The target is a bacterial Fido domain-containing protein: MKYMTAEQVLFIHARIIDESGGAHGVREVGLLKSAIGRPQATFDKRDLYHDVWHKAAALMESLIGNRPFIDGNKRTSLASAALFLRRNGFRLNSEQQGIESFTLDMALKKISIEDAAAWLKQQAVRSE

The starting binder is a nanobody, numbered sequentially along its chain: EVQLVESGGGLVQAGGSLRLSCVASGITISDDTLAWYRQPPGNERDWVATIKGTSTKYADSVKGRFTVSRDNAKNTLYLQMNSLEPEDTATYYCWDFEDDIWGQGTLVTVSS

The predicted pose of the binder on its target:
Amino acid sequence: MKYMTAEQVLFIHARIIDESGGAHGVREVGLLKSAIGRPQATFDKRDLYHDVWHKAAALMESLIGNRPFIDGNKRTSLASAALFLRRNGFRLNSEQQGIESFTLDMALKKISIEDAAAWLKQQAVRSE
Amino acid sequence: EVQLVESGGGLVQAGGSLRLSCVASGITISDDTLAWYRQPPGNERDWVATIKGTSTKYADSVKGRFTVSRDNAKNTLYLQMNSLEPEDTATYYCWDFEDDIWGQGTLVTVSS
């Protein structure tokens, strides 16, 4: 399992702000590191998020919920999950129909991590 | 084994030029986003330039002086540095964004 690094997420954020607008900057570094680490969380020495889909959903939920950036937390969460999936052999089309709705529903807490994981699994395809 | 290896650093007088190379092995870089970063002595690592496909972006401090390019046949990333200034003194690193791989760095020293 290949996990995201702070450098990758910071790079993604910088590119999103440059392309789409908003304020640059990290609101709280600890919240950023916490969100990036969430997919690796354990309880009683067992993974809380047991597969690539639950790990991707946890990453998105944590970046959205922790709001580590001044702007662009939703857009960064989606792009970070897409790269996480790509690093683990799956491709998510960021222009997929319904992806904006899905991201908003996560931000509004209208869907669970279980539902988000199922959606990601349905939409992603295996890379080569 | 996946590696990025920088070369071409050295001592140069202000106003001079250097060309840095970053050779990739164990991965193909043609579809990847690649970047140059630099770390001045005693300071944090700073972004310098990015290339993705034919698209390039530069830090304001190097615009018009530095050019990033890629030779896919040689699996190599380049940084052409012109009109060098003492503040360009740093260790220069290449980075593959998608695979999170850093080179070991090459030292550039610009003397006045």
């Amino acid at each position: 399992m290949k996990y995201m690094t702070a450098e990758q997420v910071l790079f993604i954020h910088a590119r999103i702000i440059d392309e789409s607008g908003g304020a640059h900057g990290v609101r709280e570094v600890g919240l950023l590191k916490s969100a990036i680490g969430r997919p690796q969380a354990t309880f009683d020495k067992r993974d809380l998020y047991h597969d690539v889909w639950h790990k991707a959903a946890a990453l998105m939920e944590s970046l959205i919920g922790n709001r580590p950036f001044i702007d662009g937390n939703k857009r960064t969460s989606l792009a970070s999950a897409a790269l996480f999936l790509r690093r683990n052999g799956f491709r998510l089309n960021s222009e997929q129909q319904g992806i904006e709705s899905f991201t908003l529903d996560m931000a509004l807490k209208k869907i669970s991590i279980e539902d988000a994981a199922a959606w990601l699994k349905q939409q992603a395809v295996r890379s080569e | 084994e996946v590696q990025l290896v920088e070369s071409g650093g050295g001592l140069v007088q202000a106003g001079g030029s250097l060309r840095l190379s970053c050779v990739a092995s164990g991965i193909t870089i043609s579809d990847d986003t690649l970047a140059w970063y630099r770390q001045p002595p005693g300071n944090e690592r700073d972004w310098v330039a990015t290339i993705k496909g034919t698209s390039t972006k530069y830090a304001d401090s190097v615009k018009g002086r530095f050019t990033v390019s890629r030779d896919n046949a040689k699996n190599t990333l380049y940084l052409q540095m012109n009109s060098l200034e003492p503040e360009d003194t740093a260790t220069y690193y290449c980075w593959d964004f998608e695979d999170d791989i850093w080179g070991q760095g090459t030292l550039v020293t610009v003397s006045s």

All structures and outcomes here are computed rather than measured, with effects on binding inferred from how well each modelled interface rates.

Q: The binder's Phe97, in CDR3, rests against target Gln8, Phe11, Ile12 and Leu83, and its backbone hydrogen-bonds to Gln8. Does alanine in place of Phe97 make a better or a worse binder?

A: A far worse one, by prediction, with no reliable binding arrangement. A methyl group probably leaves this largely hydrophobic patch unfilled. The starting design remains the running best.

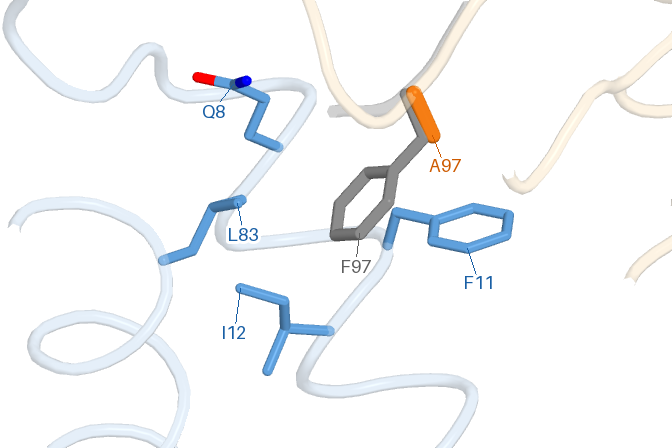
Alanine in place of Phe97, overlaid on the earlier pose, with the old side chain gray, the new one orange, and target Gln8, Phe11, Ile12 and Leu83 blue. These views use one predicted model apiece and draw its polar contacts as dashes; only those that persist from model to model count as bonds in the text.

Q: Next door, the binder's Glu98 lies against target Arg86. What does arginine in place of Glu98 do to predicted binding?

A: It weakens it greatly, and the model cannot place the mutant with confidence. Bringing a positive charge up to Arg86 plausibly causes repulsion. Glu98 stays.

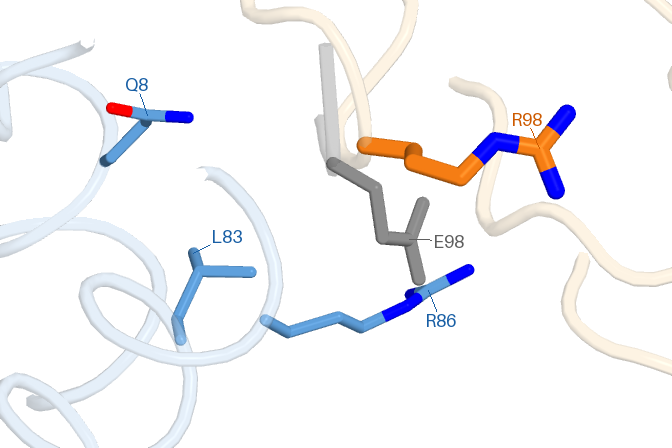
Arginine in place of Glu98, overlaid on the earlier pose, near target Gln8, Leu83 and Arg86.

Q: After putting tyrosine in place of Phe97, the ring touching target Gln8, Phe11, Ile12 and Leu83, does the nanobody bind more or less avidly?

A: Far less avidly, the prediction suggests, and no convincing complex forms. The added hydroxyl may be too long or too polar for these surroundings. The substitution is dropped.

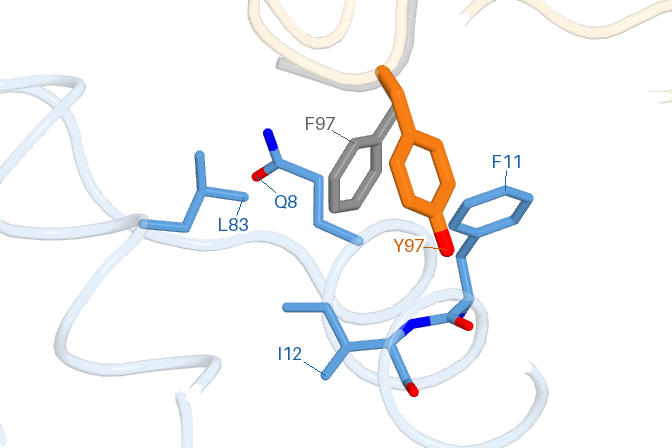
Tyrosine in place of Phe97, overlaid on the earlier pose, among target Gln8, Phe11, Ile12 and Leu83.

Q: The binder's Asp100, also in CDR3, touches target Gln8. Would you expect a better or a worse binder with tyrosine in place of Asp100?

A: A much worse binder is predicted, and its position on the target is uncertain. The site may need a short, negatively charged side chain, and tyrosine is neither. Asp100 stays.

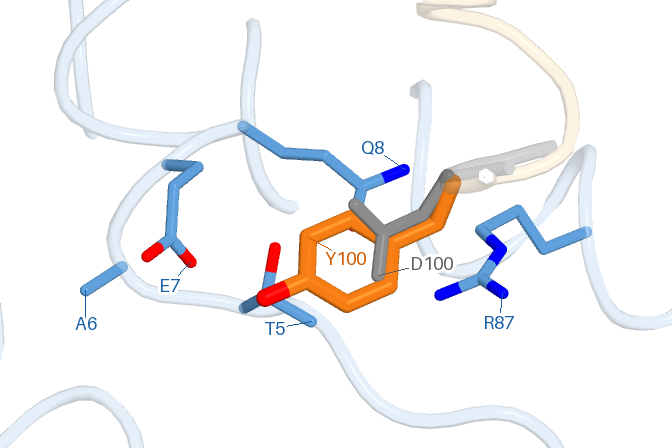
Tyrosine in place of Asp100, overlaid on the earlier pose, near target Thr5, Glu7, Gln8 and Arg87.

Q: What does glutamate in place of Asp100, at the same contact with target Gln8, do to modelled binding?

A: It weakens it sharply, leaving no trustworthy docking. Since the charge is preserved, the extra methylene probably misplaces the carboxylate. The running best is unchanged.

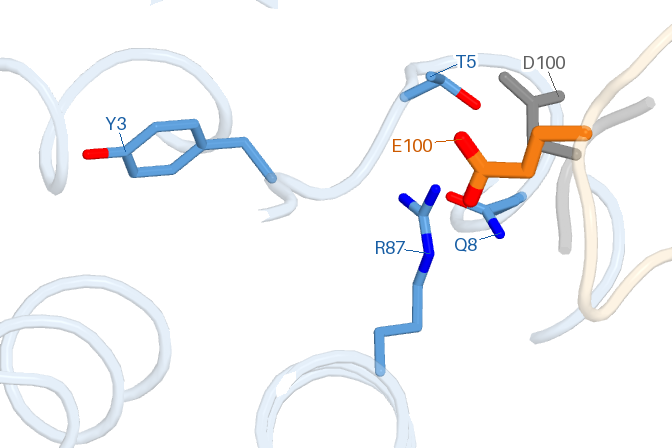
Glutamate in place of Asp100, overlaid on the earlier pose, near target Tyr3, Thr5, Gln8 and Arg87.

Q: With asparagine in place of Asp100, again beside target Gln8, is binding more or less avid?

A: Much less avid, as computed, and the fit is again doubtful. Asparagine keeps the size but loses the charge, so together with glutamate it suggests that both reach and charge matter. Aspartate is retained.

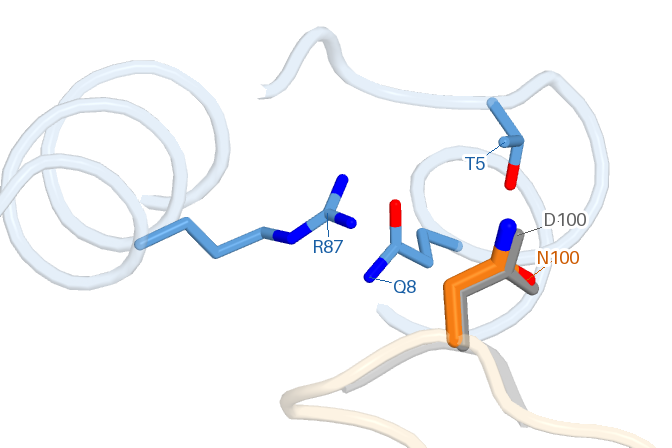
Asparagine in place of Asp100, near target Thr5, Gln8 and Arg87.

Q: Return to the binder's contact with target Gln8, Phe11, Ile12 and Leu83. Does tryptophan in place of Phe97 give a better or a worse binder?

A: A far worse binder, the model says, with no settled placement. The fused rings probably need more room than the site offers. This mutant is set aside.

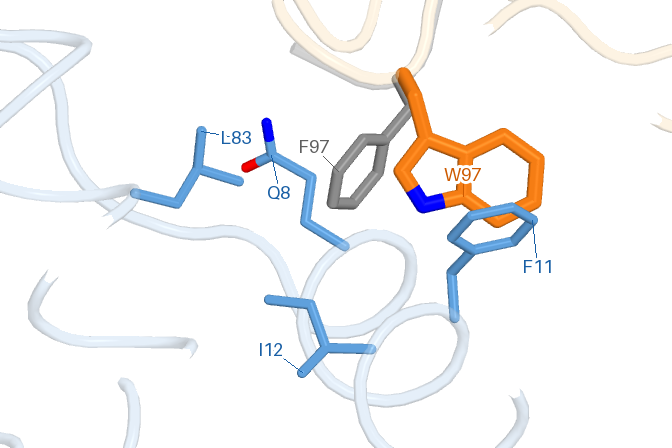
Tryptophan in place of Phe97, overlaid on the earlier pose, among target Gln8, Phe11, Ile12 and Leu83.

Q: In the binder's CDR1, Thr33 leans on target Phe11. What does leucine in place of Thr33 do to binding?

A: It is predicted to weaken it, and the resulting complex is uncertain. Leucine can pair well with an aromatic ring, but here there may be space only for something shorter. Thr33 stays.

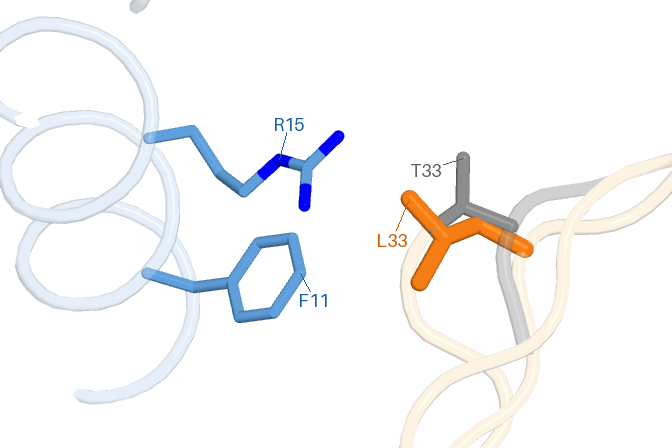
Leucine in place of Thr33, near target Phe11 and Arg15.

Q: The binder's Trp95, in CDR3, spans target Glu7, Gln8 and Phe11. With leucine in place of Trp95, does the nanobody bind more or less avidly?

A: Far less avidly, by prediction, with no dependable binding mode. Leucine presumably cannot cover as much of this helix as the broad, flat indole does. Trp95 is kept.

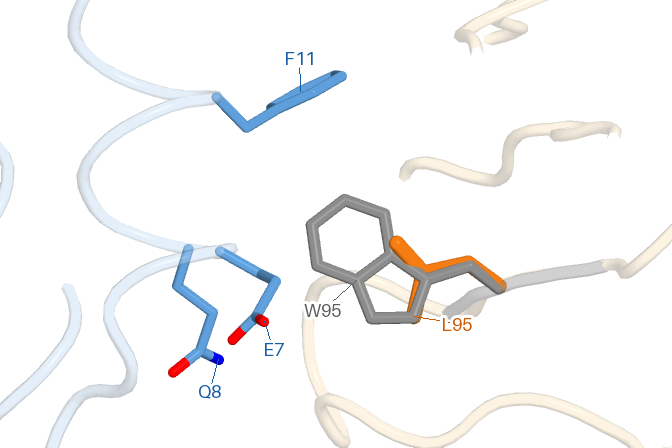
Leucine in place of Trp95, overlaid on the earlier pose, near target Glu7, Gln8 and Phe11.

Q: From CDR2, the binder's Thr50 also meets target Phe11. Does serine in place of Thr50 make a better or a worse binder?

A: A better binder, as modelled. Serine still touches Phe11, so the contacts offer no clear explanation, though losing a methyl group may ease crowding around the ring. This mutant becomes the running best.

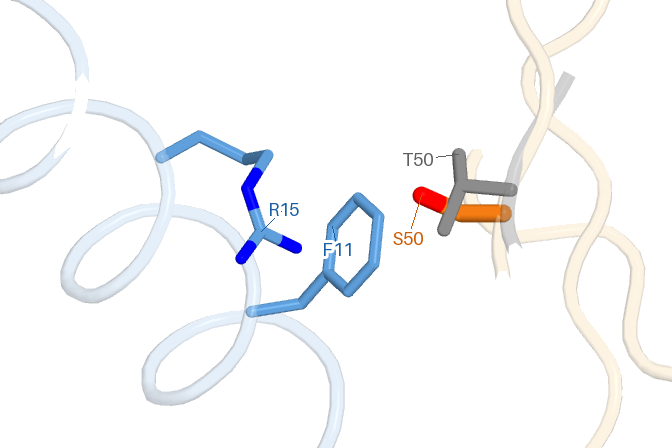
Serine in place of Thr50, near target Phe11 and Arg15.

Q: With Ser50 installed, the binder's Phe97 still contacts target Gln8, Phe11, Ile12 and Leu83. What does glutamine in place of Phe97 do to predicted binding?

A: It weakens it severely, and no credible complex emerges. A polar amide is probably a poor partner for the nonpolar side chains here. The running best stands.

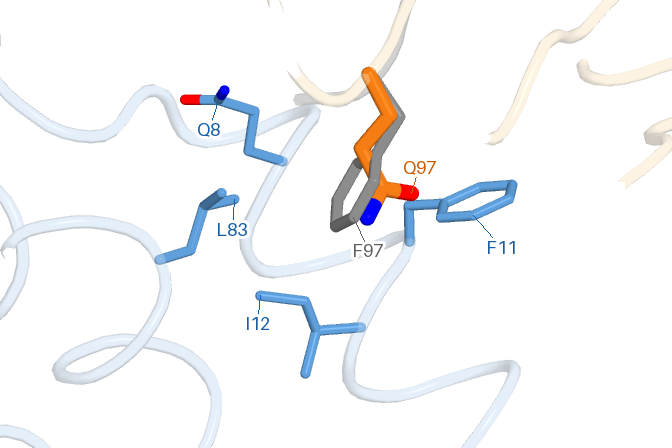
Glutamine in place of Phe97, overlaid on the earlier pose, among target Gln8, Phe11, Ile12 and Leu83.

Q: In the running best, Glu98 touches target Leu83 and Arg86. After putting phenylalanine in place of Glu98, is binding more or less avid?

A: More avid, the prediction indicates. Phe98 sits against target Leu83, Arg86 and Arg87, and its backbone hydrogen-bonds to Gln8 and Arg87. An aromatic face suits both leucine and the long, flat-tipped arginines, apparently better than a negative charge does. Phe98 joins Ser50 in the running best.

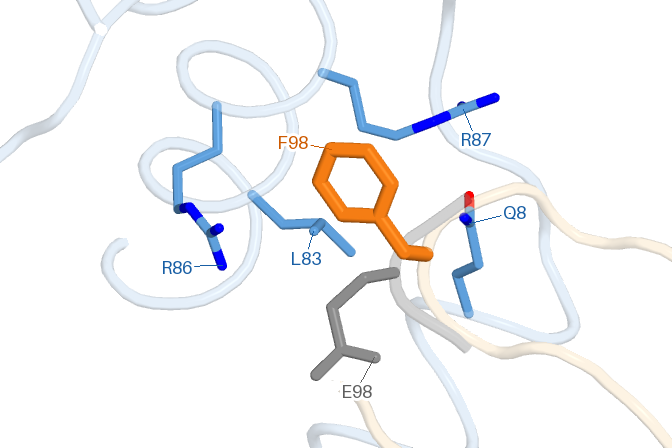
Phenylalanine in place of Glu98, near target Gln8, Leu83, Arg86 and Arg87.

Q: Given those contacts with target Leu83, Arg86 and Arg87, does leucine in place of Phe98 yield a better or a worse binder?

A: A worse one is predicted. The backbone bonds to Gln8 and Arg87 survive, but the side chain now rests only on Arg86. That suggests the ring's breadth matters beyond being hydrophobic. Phe98 stays.

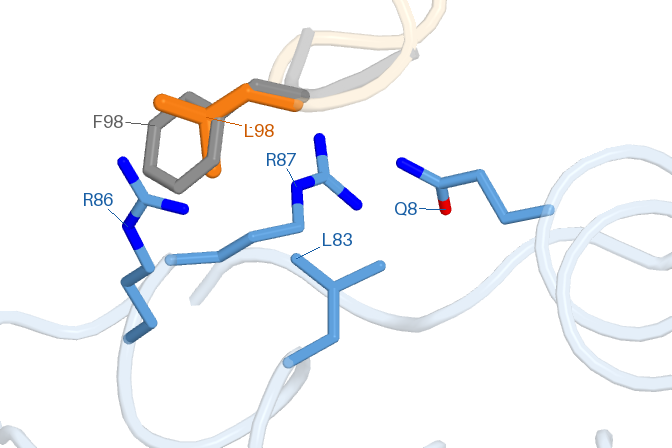
Leucine in place of Phe98, near target Gln8, Leu83, Arg86 and Arg87.

Q: The binder's Thr33 still adjoins target Phe11. What does arginine in place of Thr33 do to binding?

A: It weakens computed binding. Arg33 brings its positive charge close to target Arg86, and the binder's Phe98 loses its backbone bond to Gln8. As with leucine, length may be a problem, here probably compounded by repulsion. Threonine remains.

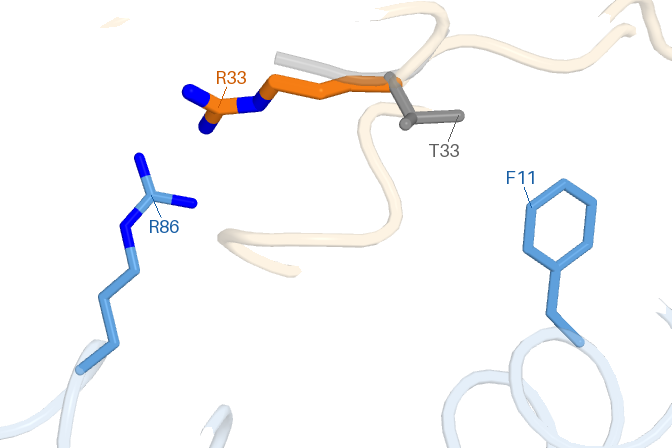
Arginine in place of Thr33, with target Phe11 and Arg86.

Q: After putting leucine in place of Phe97, against target Gln8, Phe11, Ile12 and Leu83, does the nanobody bind more or less avidly?

A: More avidly, according to the model. Leu97 gives up Ile12 but keeps the other contacts, including the backbone bond to Gln8, so added contact does not explain the gain. The site seems to prefer a medium-sized nonpolar group: alanine is likely too small, tyrosine and tryptophan too large, and glutamine too polar. Those were tested before Phe98 arrived, however, and leucine's advantage may depend on that neighbor. Leu97 enters the running best.

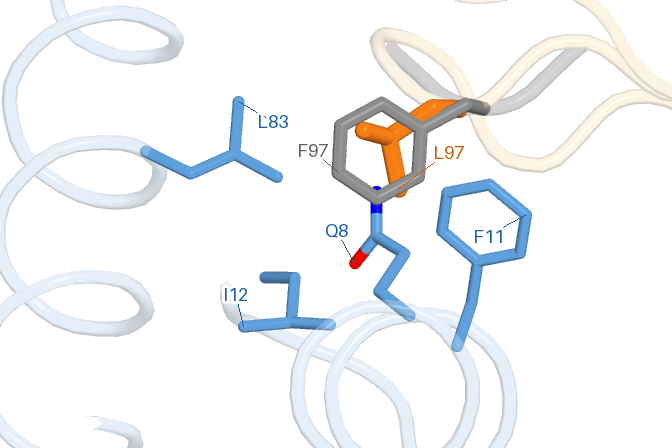
Leucine in place of Phe97, among target Gln8, Phe11, Ile12 and Leu83.

Q: The binder's Asp100 now hydrogen-bonds to target Thr5 and touches both Thr5 and Gln8. Is the nanobody a better or a worse binder with leucine in place of Asp100?

A: A far worse binder, by prediction, whose docking cannot be trusted. Leucine branches like aspartate, but its side chain cannot accept a hydrogen bond from Thr5, which is a likely cost. Asp100 stays.

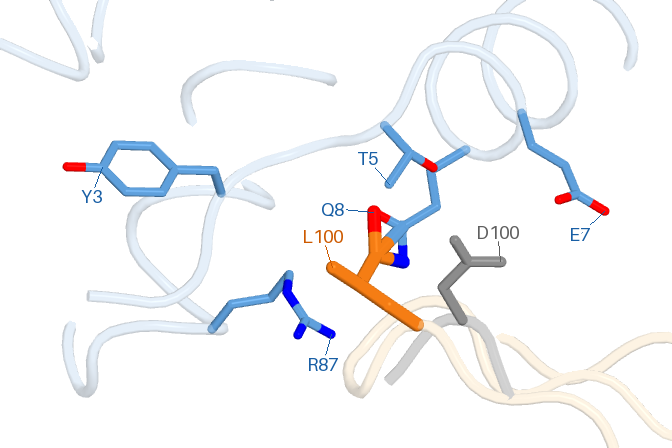
Leucine in place of Asp100, near target Thr5, Glu7, Gln8 and Arg87.

Q: At that same contact with target Thr5 and Gln8, what does lysine in place of Asp100 do to modelled binding?

A: It weakens it drastically, with no well-defined complex. Lysine is longer and oppositely charged, so it departs from both properties this site appears to need. The running best holds.

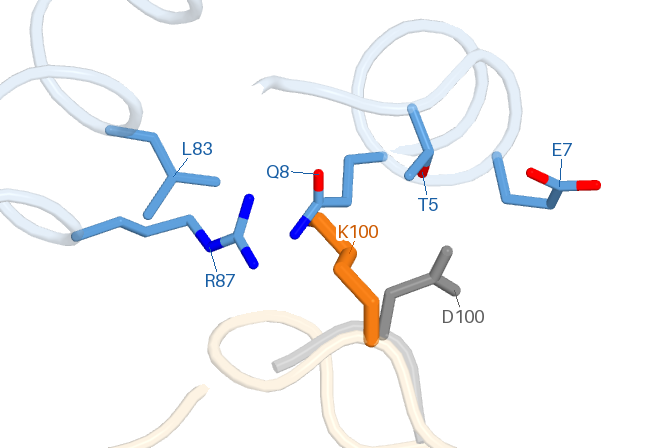
Lysine in place of Asp100, overlaid on the earlier pose, near target Thr5, Glu7, Gln8 and Arg87.

Q: The binder's Ala35, in CDR1, only grazes target Phe11. With leucine in place of Ala35, is binding more or less avid?

A: Far less avid, the computation suggests. Leu35 does press against Phe11, but the binder loses the hydrogen bonds from the Phe98 backbone to target Gln8 and from Asp100 to target Thr5. The added bulk probably pushes the partners out of alignment. Ala35 is kept.

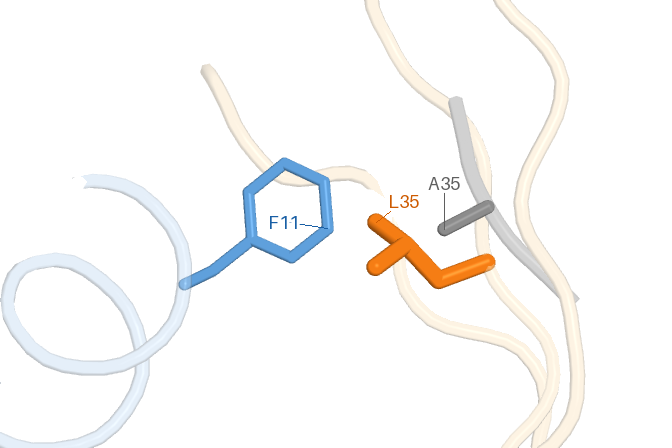
Leucine in place of Ala35, beside target Phe11.

The best design overall carries Ser50, Leu97 and Phe98. It is predicted to bind far better than the starting nanobody, with a confidently modelled interface: EVQLVESGGGLVQAGGSLRLSCVASGITISDDTLAWYRQPPGNERDWVASIKGTSTKYADSVKGRFTVSRDNAKNTLYLQMNSLEPEDTATYYCWDLFDDIWGQGTLVTVSS

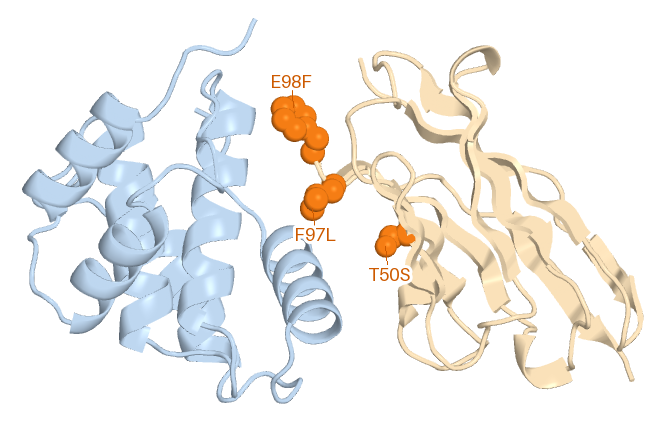
The whole final complex, with the target pale blue, the binder pale orange, and side chains that differ from the start as orange spheres.

For this target, the predictions favor a close fit around the helical residue Phe11, which meets the binder's Thr33, framework Trp47, Ser50, Trp95 and Leu97. Trp47 also reaches target Arg15, though no substitution tests it. Small side chains are favored at binder positions 33, 35 and 50.

CDR3 carries most of the remaining interface. The predictions favor broad tryptophan at 95 across target Glu7, Gln8 and Phe11, a medium-sized nonpolar residue at 97 reaching Leu83, and an aromatic ring at 98 against Leu83, Arg86 and Arg87. At 100 they favor aspartate, bonded to Thr5, over every alternative tried.

They disfavor positive charge near target Arg86, extra bulk around Phe11, tiny, polar or oversized side chains at binder position 97, and changes that cost the hydrogen bonds to target Gln8 and Thr5.